Nanobody variants against a Bacteroidales DNA-binding protein

The target is a Bacteroidales DNA-binding protein found in a cluster with a Type I restriction-modification system.

Target sequence: MERGKISIEHSTSGSFKVMIETAGGTVWLTKNEIARLFDVFVPAVSANLRVIFKNKELFETEVTRYHNEVMYYNLDVVISLAFRMKGGFCRAFREWLREQAKRPIVESRQQPIIIQLGKNTFLS

Starting nanobody, numbered sequentially along the chain: QLQLVESGGGLVQAGGSMRLSCAASGDTITGIVGWHRQAPGKQRELVAAIMGAVTDYDDSVKGRFTISRDNTKNTVYLQMNSLKVEDTAVYYCARINPGINGYQYWGQGTQVTVSS

A model of the two together, with the target as the first chain:
């Protein structure tokens, strides 16, 4: 199963860098990987997943895969968890997402200008 | 490769409703999807965005427009209620594939015309 990759790095200059490499338009992460991504404990991830699915904010069958006895969660889950949890990594990811949503419209298939991720880009 | 096709536009009376669809093919429509609009002589503006389970709206449409995603149909919708003449524009859906290059994928747009 191709899972893609996602990471959030906090540089010594105080800025955050978000790196995502998708597979099939998404990523697939375990709870432990999500906890490491956002620098939170697994119980916090689990508690928020229960709320997301109980409230039908996402439909579990659409955003999870069970493979080799391991449960994986897709990019929609990762994004949704970032908006529910506290911490600098989650805040940086949320701010980065909102900036991505506001980027200027360009013609189809035009490669976007890479946004320079400098000091306090996501926190300012 | 991801392709997006907008549909559902047309002519509608002020106060009316309309639902726009953004159907994706070639890839799954996950991550960040936005509806944008461009009125004649104006800059294109973000109207609504869906980011996972979270939605966000421009103040001019808040309470009137609803963005939603149906992953089983690989489609994002914009439900537009209480339409005003000022909502007249070409509406585009866009998907940002988060990554190093941050590719943006756009449809051709669908015209919405609100008559008084």
């Amino acid at each position: 199963m191709e899972r893609g990759k996602i990471s959030i790095e906090h540089s010594t200059s105080g800025s955050f860098k978000v790196m995502i490499e998708t597979a099939g338009g998404t990523v697939w992460l375990t709870k432990n990987e999500i906890a490491r991504l956002f620098d939170v404990f697994v119980p916090a991830v689990s508690a928020n997943l229960r709320v997301i699915f109980k409230n039908k904010e996402l439909f579990e069958t659409e955003v999870t895969r069970y493979h080799n006895e391991v449960m994986y969660y897709n990019l929609d889950v990762v994004i949704s968890l970032a908006f529910r949890m506290k911490g600098g990594f989650c805040r940086a990811f949320r701010e980065w997402l909102r900036e991505q949503a506001k980027r200027p419209i360009v013609e189809s298939r035009q490669q976007p200008i890479i946004i320079q991720l400098g000091k306090n880009t996501f926190l300012s | 490769q991801l392709q997006l096709v907008e549909s559902g536009g047309g002519l509608v009376q002020a106060g009316g409703s309309m639902r726009l669809s953004c159907a994706a093919s070639g890839d799954t429509i996950t991550g960040i999807v936005g509806w944008h609009r461009q009125a004649p002589g104006k800059q294109r503006e973000l109207v609504a965005a869906i980011m996972g389970a979270v939605t966000d709206y421009d103040d001019s449409v808040k309470g009137r427009f609803t963005i939603s995603r149906d992953n089983t149909k690989n489609t994002v919708y914009l439900q537009m209620n209480s339409l005003k003449v000022e909502d007249t524009a070409v509406y585009y859906c866009a998907r940002i594939n988060p990554g190093i290059n941050g590719y943006q994928y756009w449809g051709q747009g669908t015209q919405v015309t609100v008559s008084s």

All structures and binding changes described here are computational predictions, not experimental observations.

The T30S and N101G variant, set against the starting design, is predicted to bind about equally well. Serine keeps threonine's hydroxyl, and with it the hydrogen bond from CDR1 to the backbone of target Gly25. Position 101 in CDR3 only grazes the target as either asparagine or glycine. The starting design remains the current lead.

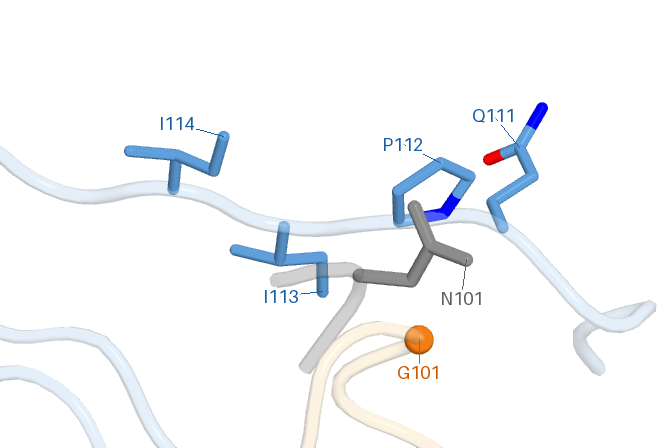
N101G, with the old side chain in gray, the new residue in orange and target Gln111 to Ile114 in blue. These views use one predicted model apiece and draw its polar contacts as dashes; the text follows the consensus of the predictions, so the two can differ.

The mutation I32E greatly hurts predicted binding. Ile32 in CDR1 rests against target Leu97, Gln100 and Ala101, whereas the glutamate variant cannot be placed reliably on the target. Burying a charge against this largely nonpolar stretch of helix is the likely cost.

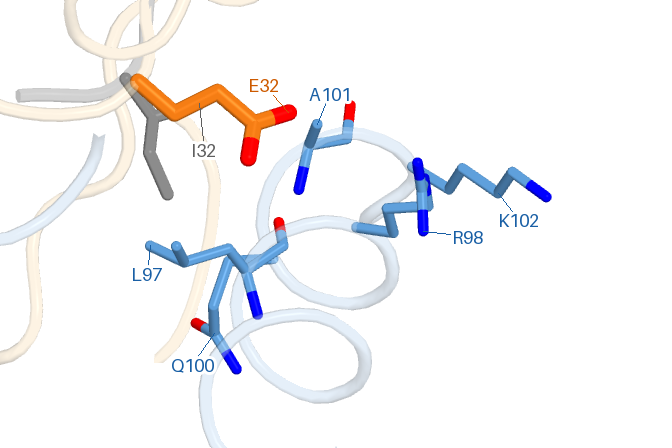
I32E laid onto the earlier design's pose, beside target Leu97, Gln100 and Ala101.

With D56L and N101G, the binder is a stronger predicted hit than the current lead. Position 56 in CDR2 lightly touches target Arg98 before and after, and position 101 stays at the fringe, now near target Pro112 and Ile113. These faint contacts do not explain the gain, and neither mutation can be credited alone. Both are carried forward.

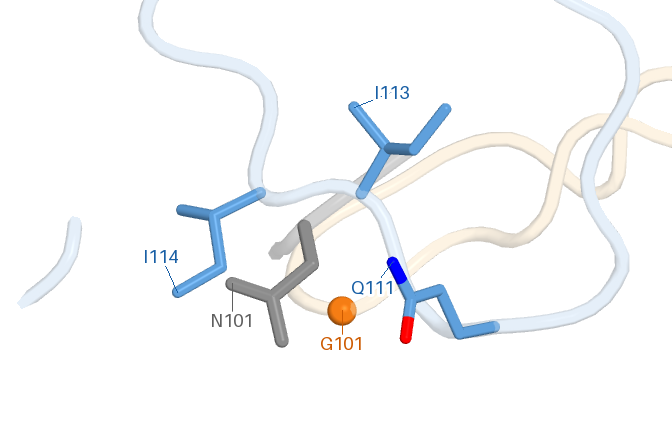
N101G beside target Gln111, Ile113 and Ile114.

The R95K variant is predicted to bind far more strongly than the current lead, and replaces it. Lysine keeps the positive charge at this CDR3 position and the hydrogen bond to the backbone of target Gly25, but the nanobody settles differently. Binder Asp27 now meets target Gly24 and bonds to the Gly25 backbone, and binder Thr30 reaches target Thr26, while CDR3 gives up contacts with target Thr22, Trp96 and Ala101. Lysine's smaller tip may let CDR1 approach the target loop more closely.

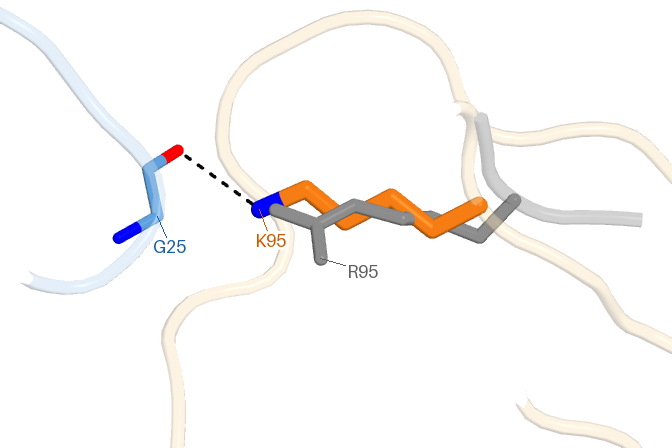
R95K beside target Gly25.

Together, G102I and Y103I in CDR3 severely hurt modelled binding. Binder Tyr103 lies against target Ala101 and Ile105 and hydrogen-bonds to the backbones of Ala101 and Val106. Isoleucine, with no ring or hydroxyl, only skims target Arg103 and Val106, and binder Ile102 finds no lasting partner. Losing the tyrosine is a plausible cause, though replacing a flexible glycine could also strain the loop.

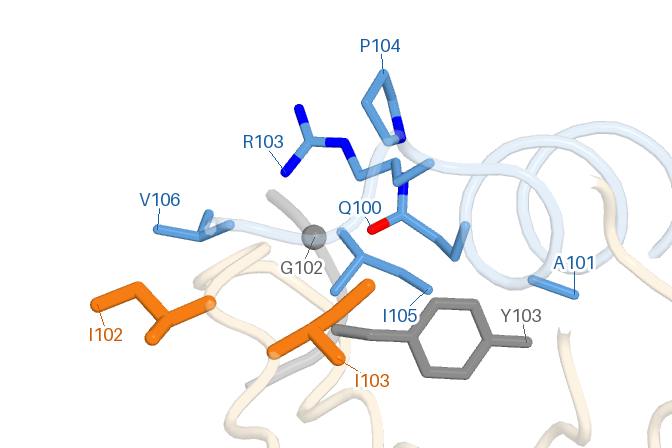
Y103I and G102I near target Ala101 and Arg103 to Val106.

With D27S, the binder is a much weaker predicted hit. Serine in this CDR1 position loses aspartate's contact with target Gly24 and its hydrogen bond to the Gly25 backbone. The nanobody moves, and its Lys95 also lets go of that backbone. Serine is probably too short to stand in for the carboxylate.

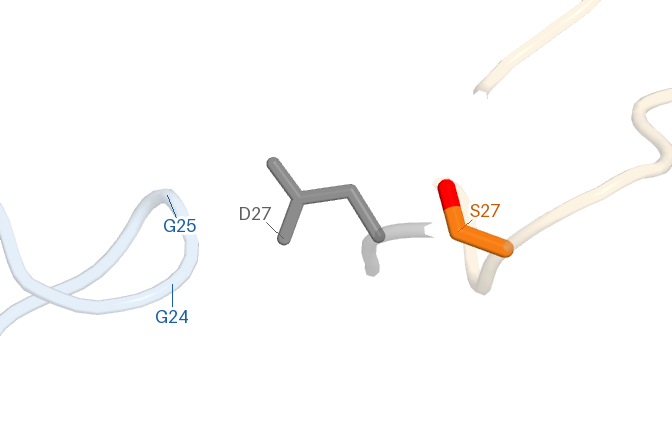
D27S beside target Gly24 and Gly25.

The A49V and V54L variant is expected to be a weaker binder than the current lead. Both mutations enlarge CDR2 side chains: Val49 presses on target Ala101, which alanine only brushed, and Leu54 keeps the contact with target Phe83. The binder repositions, and its Asn71 loses a hydrogen bond to target Glu62. The added bulk may disturb the fit, but the two effects cannot be separated.

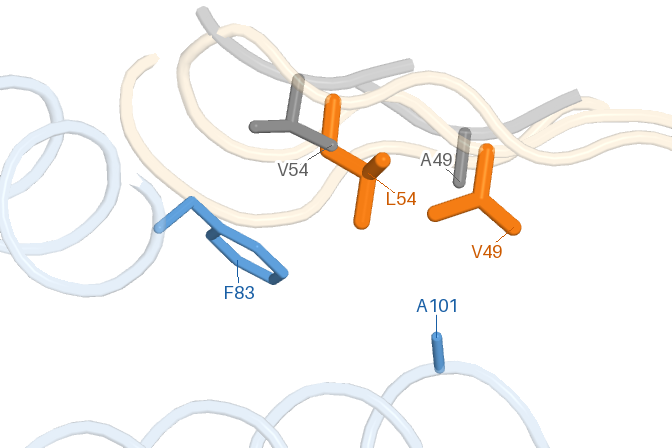
V54L and A49V with target Phe83 and Ala101.

In CDR1, T28A hurts computed binding. Threonine lies against target Gly25, while alanine instead makes a main-chain hydrogen bond with target Gly24. In the altered arrangement, binder Asp27 loses its bond to target Gly25, which suggests that threonine helps position its neighbour.

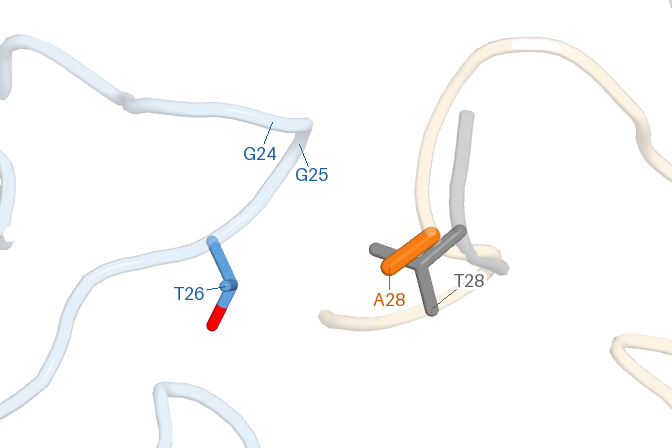
T28A beside target Gly24, Gly25 and Thr26.

Carrying L56Y, the binder is a far weaker hit in the prediction. Leu56 in CDR2 only brushes target Ala101 in the current lead, and tyrosine makes no persistent contact. Binder Asp27 and Tyr103 lose their hydrogen bonds to the backbones of target Gly25 and Ala101, respectively. The ring may be awkward to accommodate, but the local contacts do not explain so large a drop.

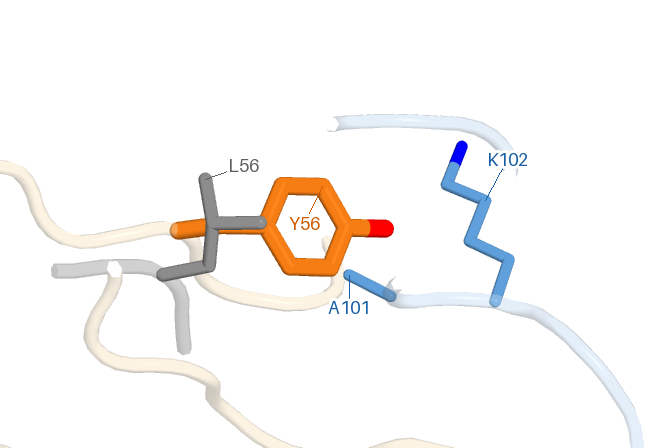
L56Y near target Ala101 and Lys102.

Set against the current lead, the M51L variant is predicted to bind much more weakly. Met51 in CDR2 spans target Phe83 and Leu97, whereas leucine reaches only Leu97. The binder moves, and its Asp27 and Thr30 lose their hold on the target's Gly24 to Thr26 loop. Both side chains are hydrophobic, so methionine's length and flexible, unbranched shape probably matter.

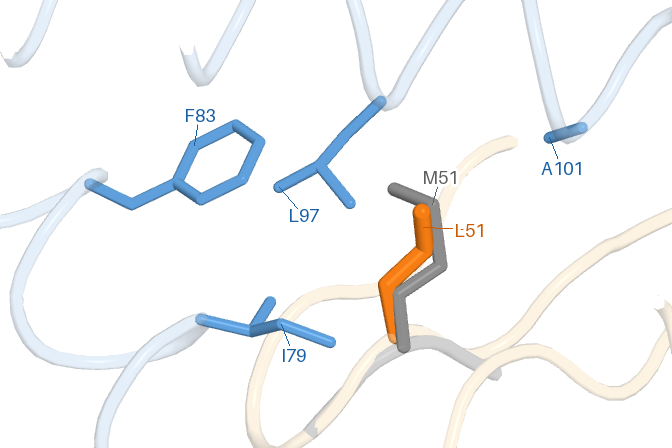
M51L among target Ile79, Phe83, Leu97 and Ala101.

Combining A49W in CDR2 with I96S in CDR3 sharply reduces predicted binding. Tryptophan makes fuller contact with target Ala101 than alanine does, while serine gives up isoleucine's contact with target Gln100. The nanobody is displaced, and CDR1 again loses contacts with the target's Gly24 to Thr26 loop. Crowding at binder position 49, lost packing at 96, or both could be responsible.

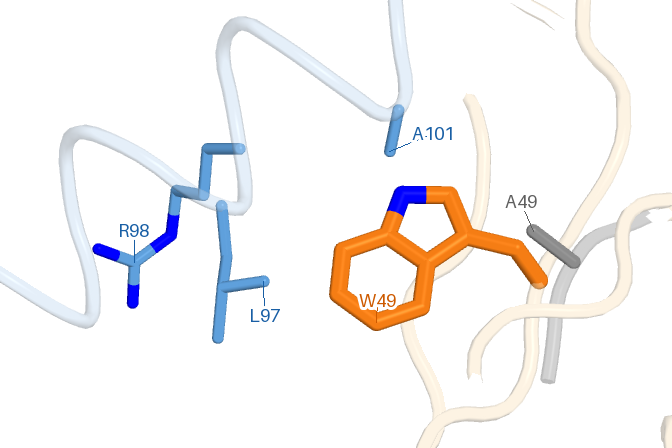
A49W beside target Leu97, Arg98 and Ala101.

With T30L, the binder is modelled as a much weaker hit. Thr30 in CDR1 nestles among target Thr26, Leu75 and Asp76, and leucine retains only Asp76. Binder Asp27 and Lys95 both lose their bonds to target Gly25 as the complex rearranges. The site appears to suit a more compact side chain.

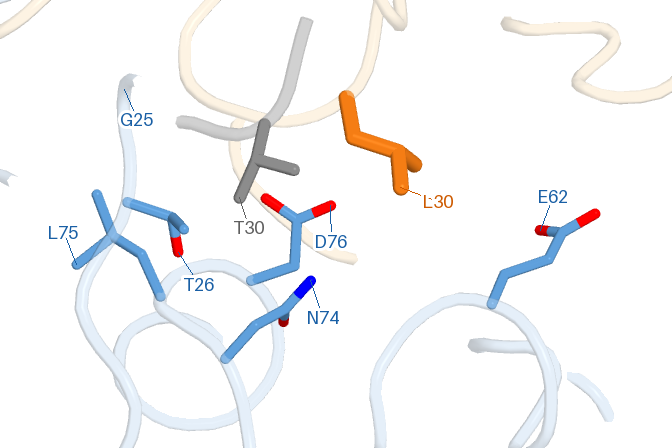
T30L among target Gly25, Thr26, Leu75 and Asp76.

The T30H variant is also a far weaker predicted binder than the current lead. Histidine hydrogen-bonds to target Asp76 but gives up threonine's close packing. The binder's seating changes, separating its Asp27 from target Gly24 and Gly25, and its His36 from target Ile105. Since a polar and a nonpolar replacement, both larger than threonine, fare badly, size is the likelier problem.

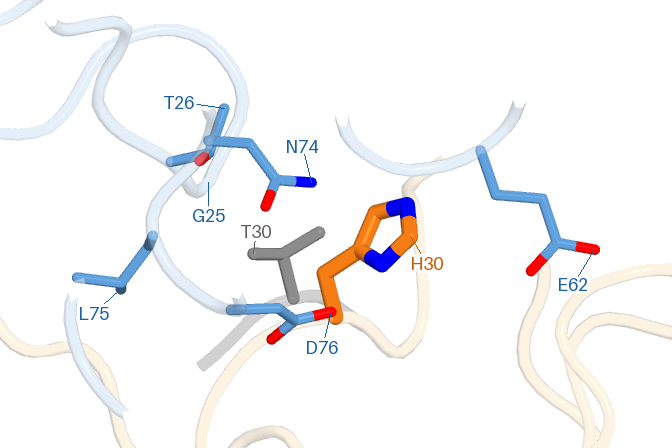
T30H among target Gly25, Thr26, Leu75 and Asp76.

Pairing G52A in CDR2 with Y103E in CDR3 hurts predicted binding. Alanine sits against target Asp76 and Ile79, which glycine only grazed. Glutamate keeps none of tyrosine's contacts with target Ala101, Ile105 and Val106, and CDR1 loses contacts as the binder moves. A carboxylate seems ill suited to that nonpolar patch, though either mutation could contribute.

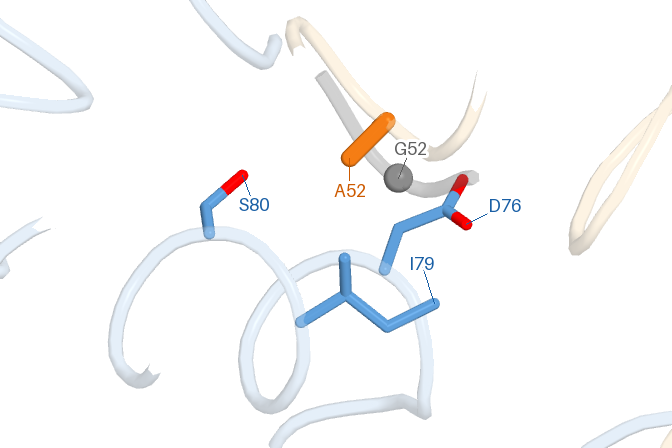
G52A beside target Asp76, Ile79 and Ser80.

With G31W in CDR1, the binder is a far weaker predicted hit than the current lead. Tryptophan keeps glycine's backbone hydrogen bond to target Asp76 and adds contacts with target Ile20, Leu75, Ile79, Trp96 and Leu97. But the nanobody changes position, and its Asp27 and Thr30 come away from the target's Gly24 to Thr26 loop. Making room for the large ring apparently costs more than the new hydrophobic contacts return.

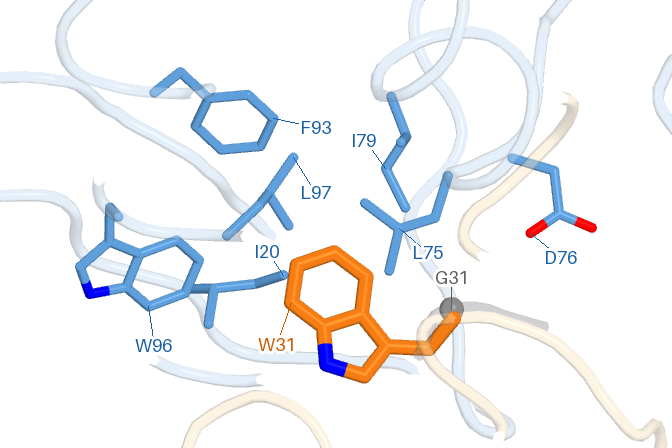
G31W among target Ile20, Leu75, Asp76, Ile79, Trp96 and Leu97.

The G99S variant is a stronger predicted binder and becomes the current lead. Neither glycine nor serine at this CDR3 position touches the target consistently, but binder Tyr103 gains contact with target Pro104. The benefit is presumably indirect: serine allows fewer backbone conformations and may steady the loop in a useful shape.

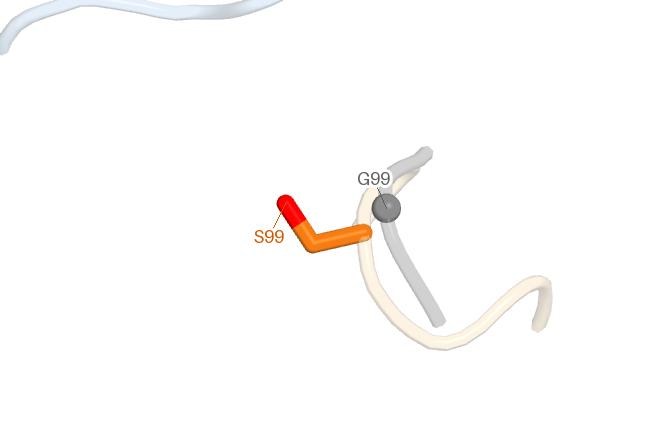
G99S, with no target residue close enough to be drawn.

The mutation M51V severely hurts computed binding. Methionine bridges target Phe83 and Leu97, but with valine no dependable binding arrangement emerges, so there are no new contacts to compare. A short, branched side chain probably cannot span that surface, in keeping with M51L.

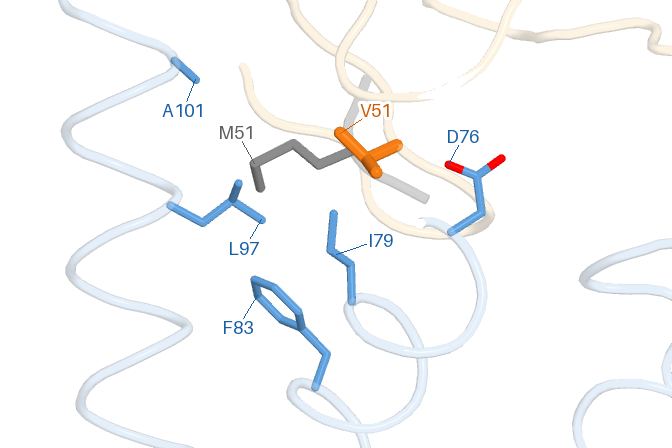
M51V with target Ile79, Phe83 and Leu97.

With G52A alone, the binder is modelled as a much weaker hit than the current lead. Binder Gly52 lies lightly against target Leu58, Asp76, Ile79 and Ser80, and here alanine only skims Ile79 and Ser80. The binder shifts, its Ala53 leaving target Leu58 and its Thr30 leaving target Thr26 and Leu75. Both variants containing this mutation move and lose ground, suggesting little room for even a methyl group. The contacts do not explain why the earlier pair, made on a different lead, suffers less.

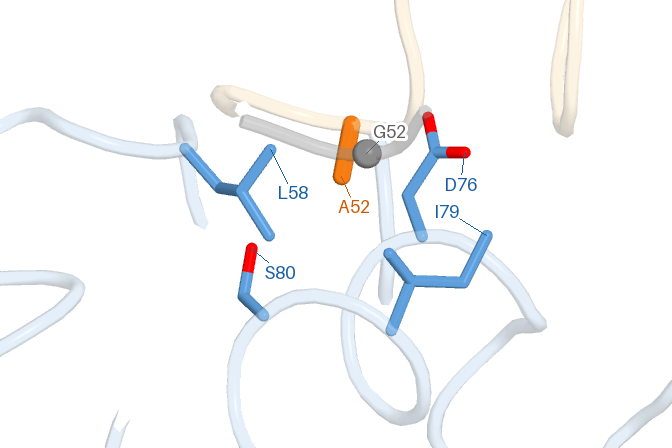
G52A among target Leu58, Asp76, Ile79 and Ser80.

The M51I and A53Y variant, set against the current lead, is predicted to bind far more weakly. In CDR2, isoleucine keeps methionine's contacts with target Phe83 and Leu97 and adds Arg98 and Ala101. Tyrosine still meets target Glu57, but trades alanine's contact with Leu58 and backbone bond to Ser80 for contacts with Phe83 and Arg84 and a bond to the Phe83 backbone. As the binder moves, its Thr30 leaves target Thr26 and Leu75, and its framework Arg69 loses a salt bridge to target Asp76. Branching at binder position 51, bulk at 53, or both may force that movement.

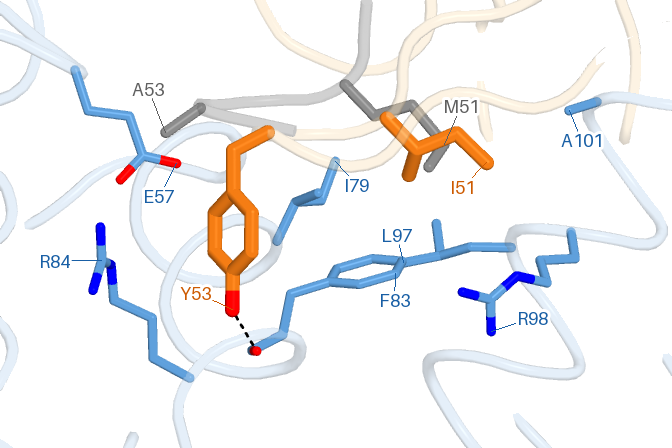
M51I and A53Y among target Glu57, Phe83, Arg84, Leu97, Arg98 and Ala101.

The best design overall carries D56L, R95K, G99S and N101G. It is predicted to bind far more strongly than the starting nanobody, and its interface is modelled with confidence.

Final sequence: QLQLVESGGGLVQAGGSMRLSCAASGDTITGIVGWHRQAPGKQRELVAAIMGAVTLYDDSVKGRFTISRDNTKNTVYLQMNSLKVEDTAVYYCAKINPSIGGYQYWGQGTQVTVSS

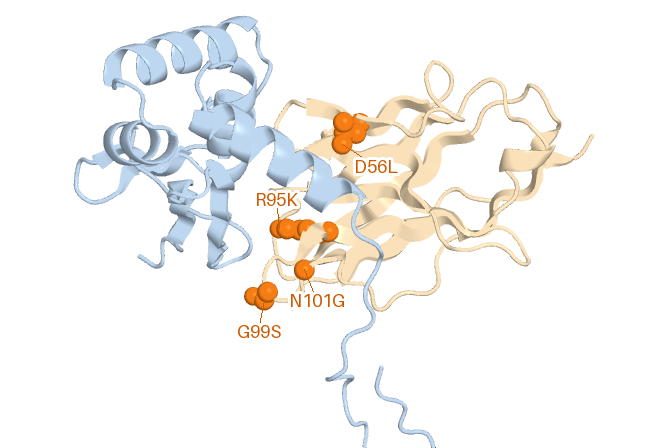
The whole final complex, with the target in pale blue, the binder in pale orange and the side chains that differ from the start as orange spheres.

Against this target, the predictions favor a binder that holds the Gly24 to Thr26 loop, since many of the weaker variants lose contacts there. On the binder, that means aspartate at 27, threonine at 28, a compact hydroxyl side chain at 30, and lysine over arginine at 95. Nearby, target Asp76 is held by the backbone of binder Gly31 and a salt bridge from binder Arg69.

Along the target's helices, the predictions favor nonpolar side chains of the right shape: binder Ile32 against target Leu97 and Ala101, and the unbranched Met51 across target Phe83 and Leu97. Binder Tyr103 covers the target's Ala101 to Val106 stretch with packing and hydrogen bonds, although its replacements come only alongside other mutations. Serine at binder position 99 helps without a lasting contact of its own, and Leu56 with Gly101 helps as a pair.

The predictions disfavor a negative charge at binder position 32, branched side chains at 51, a tyrosine ring at 56, and added bulk at 30, 31 and 52. Paired mutations suggest similar caution about enlarging 49, 53 and 54. Extra contacts at one position are not expected to pay when they pull the nanobody away from its contacts elsewhere.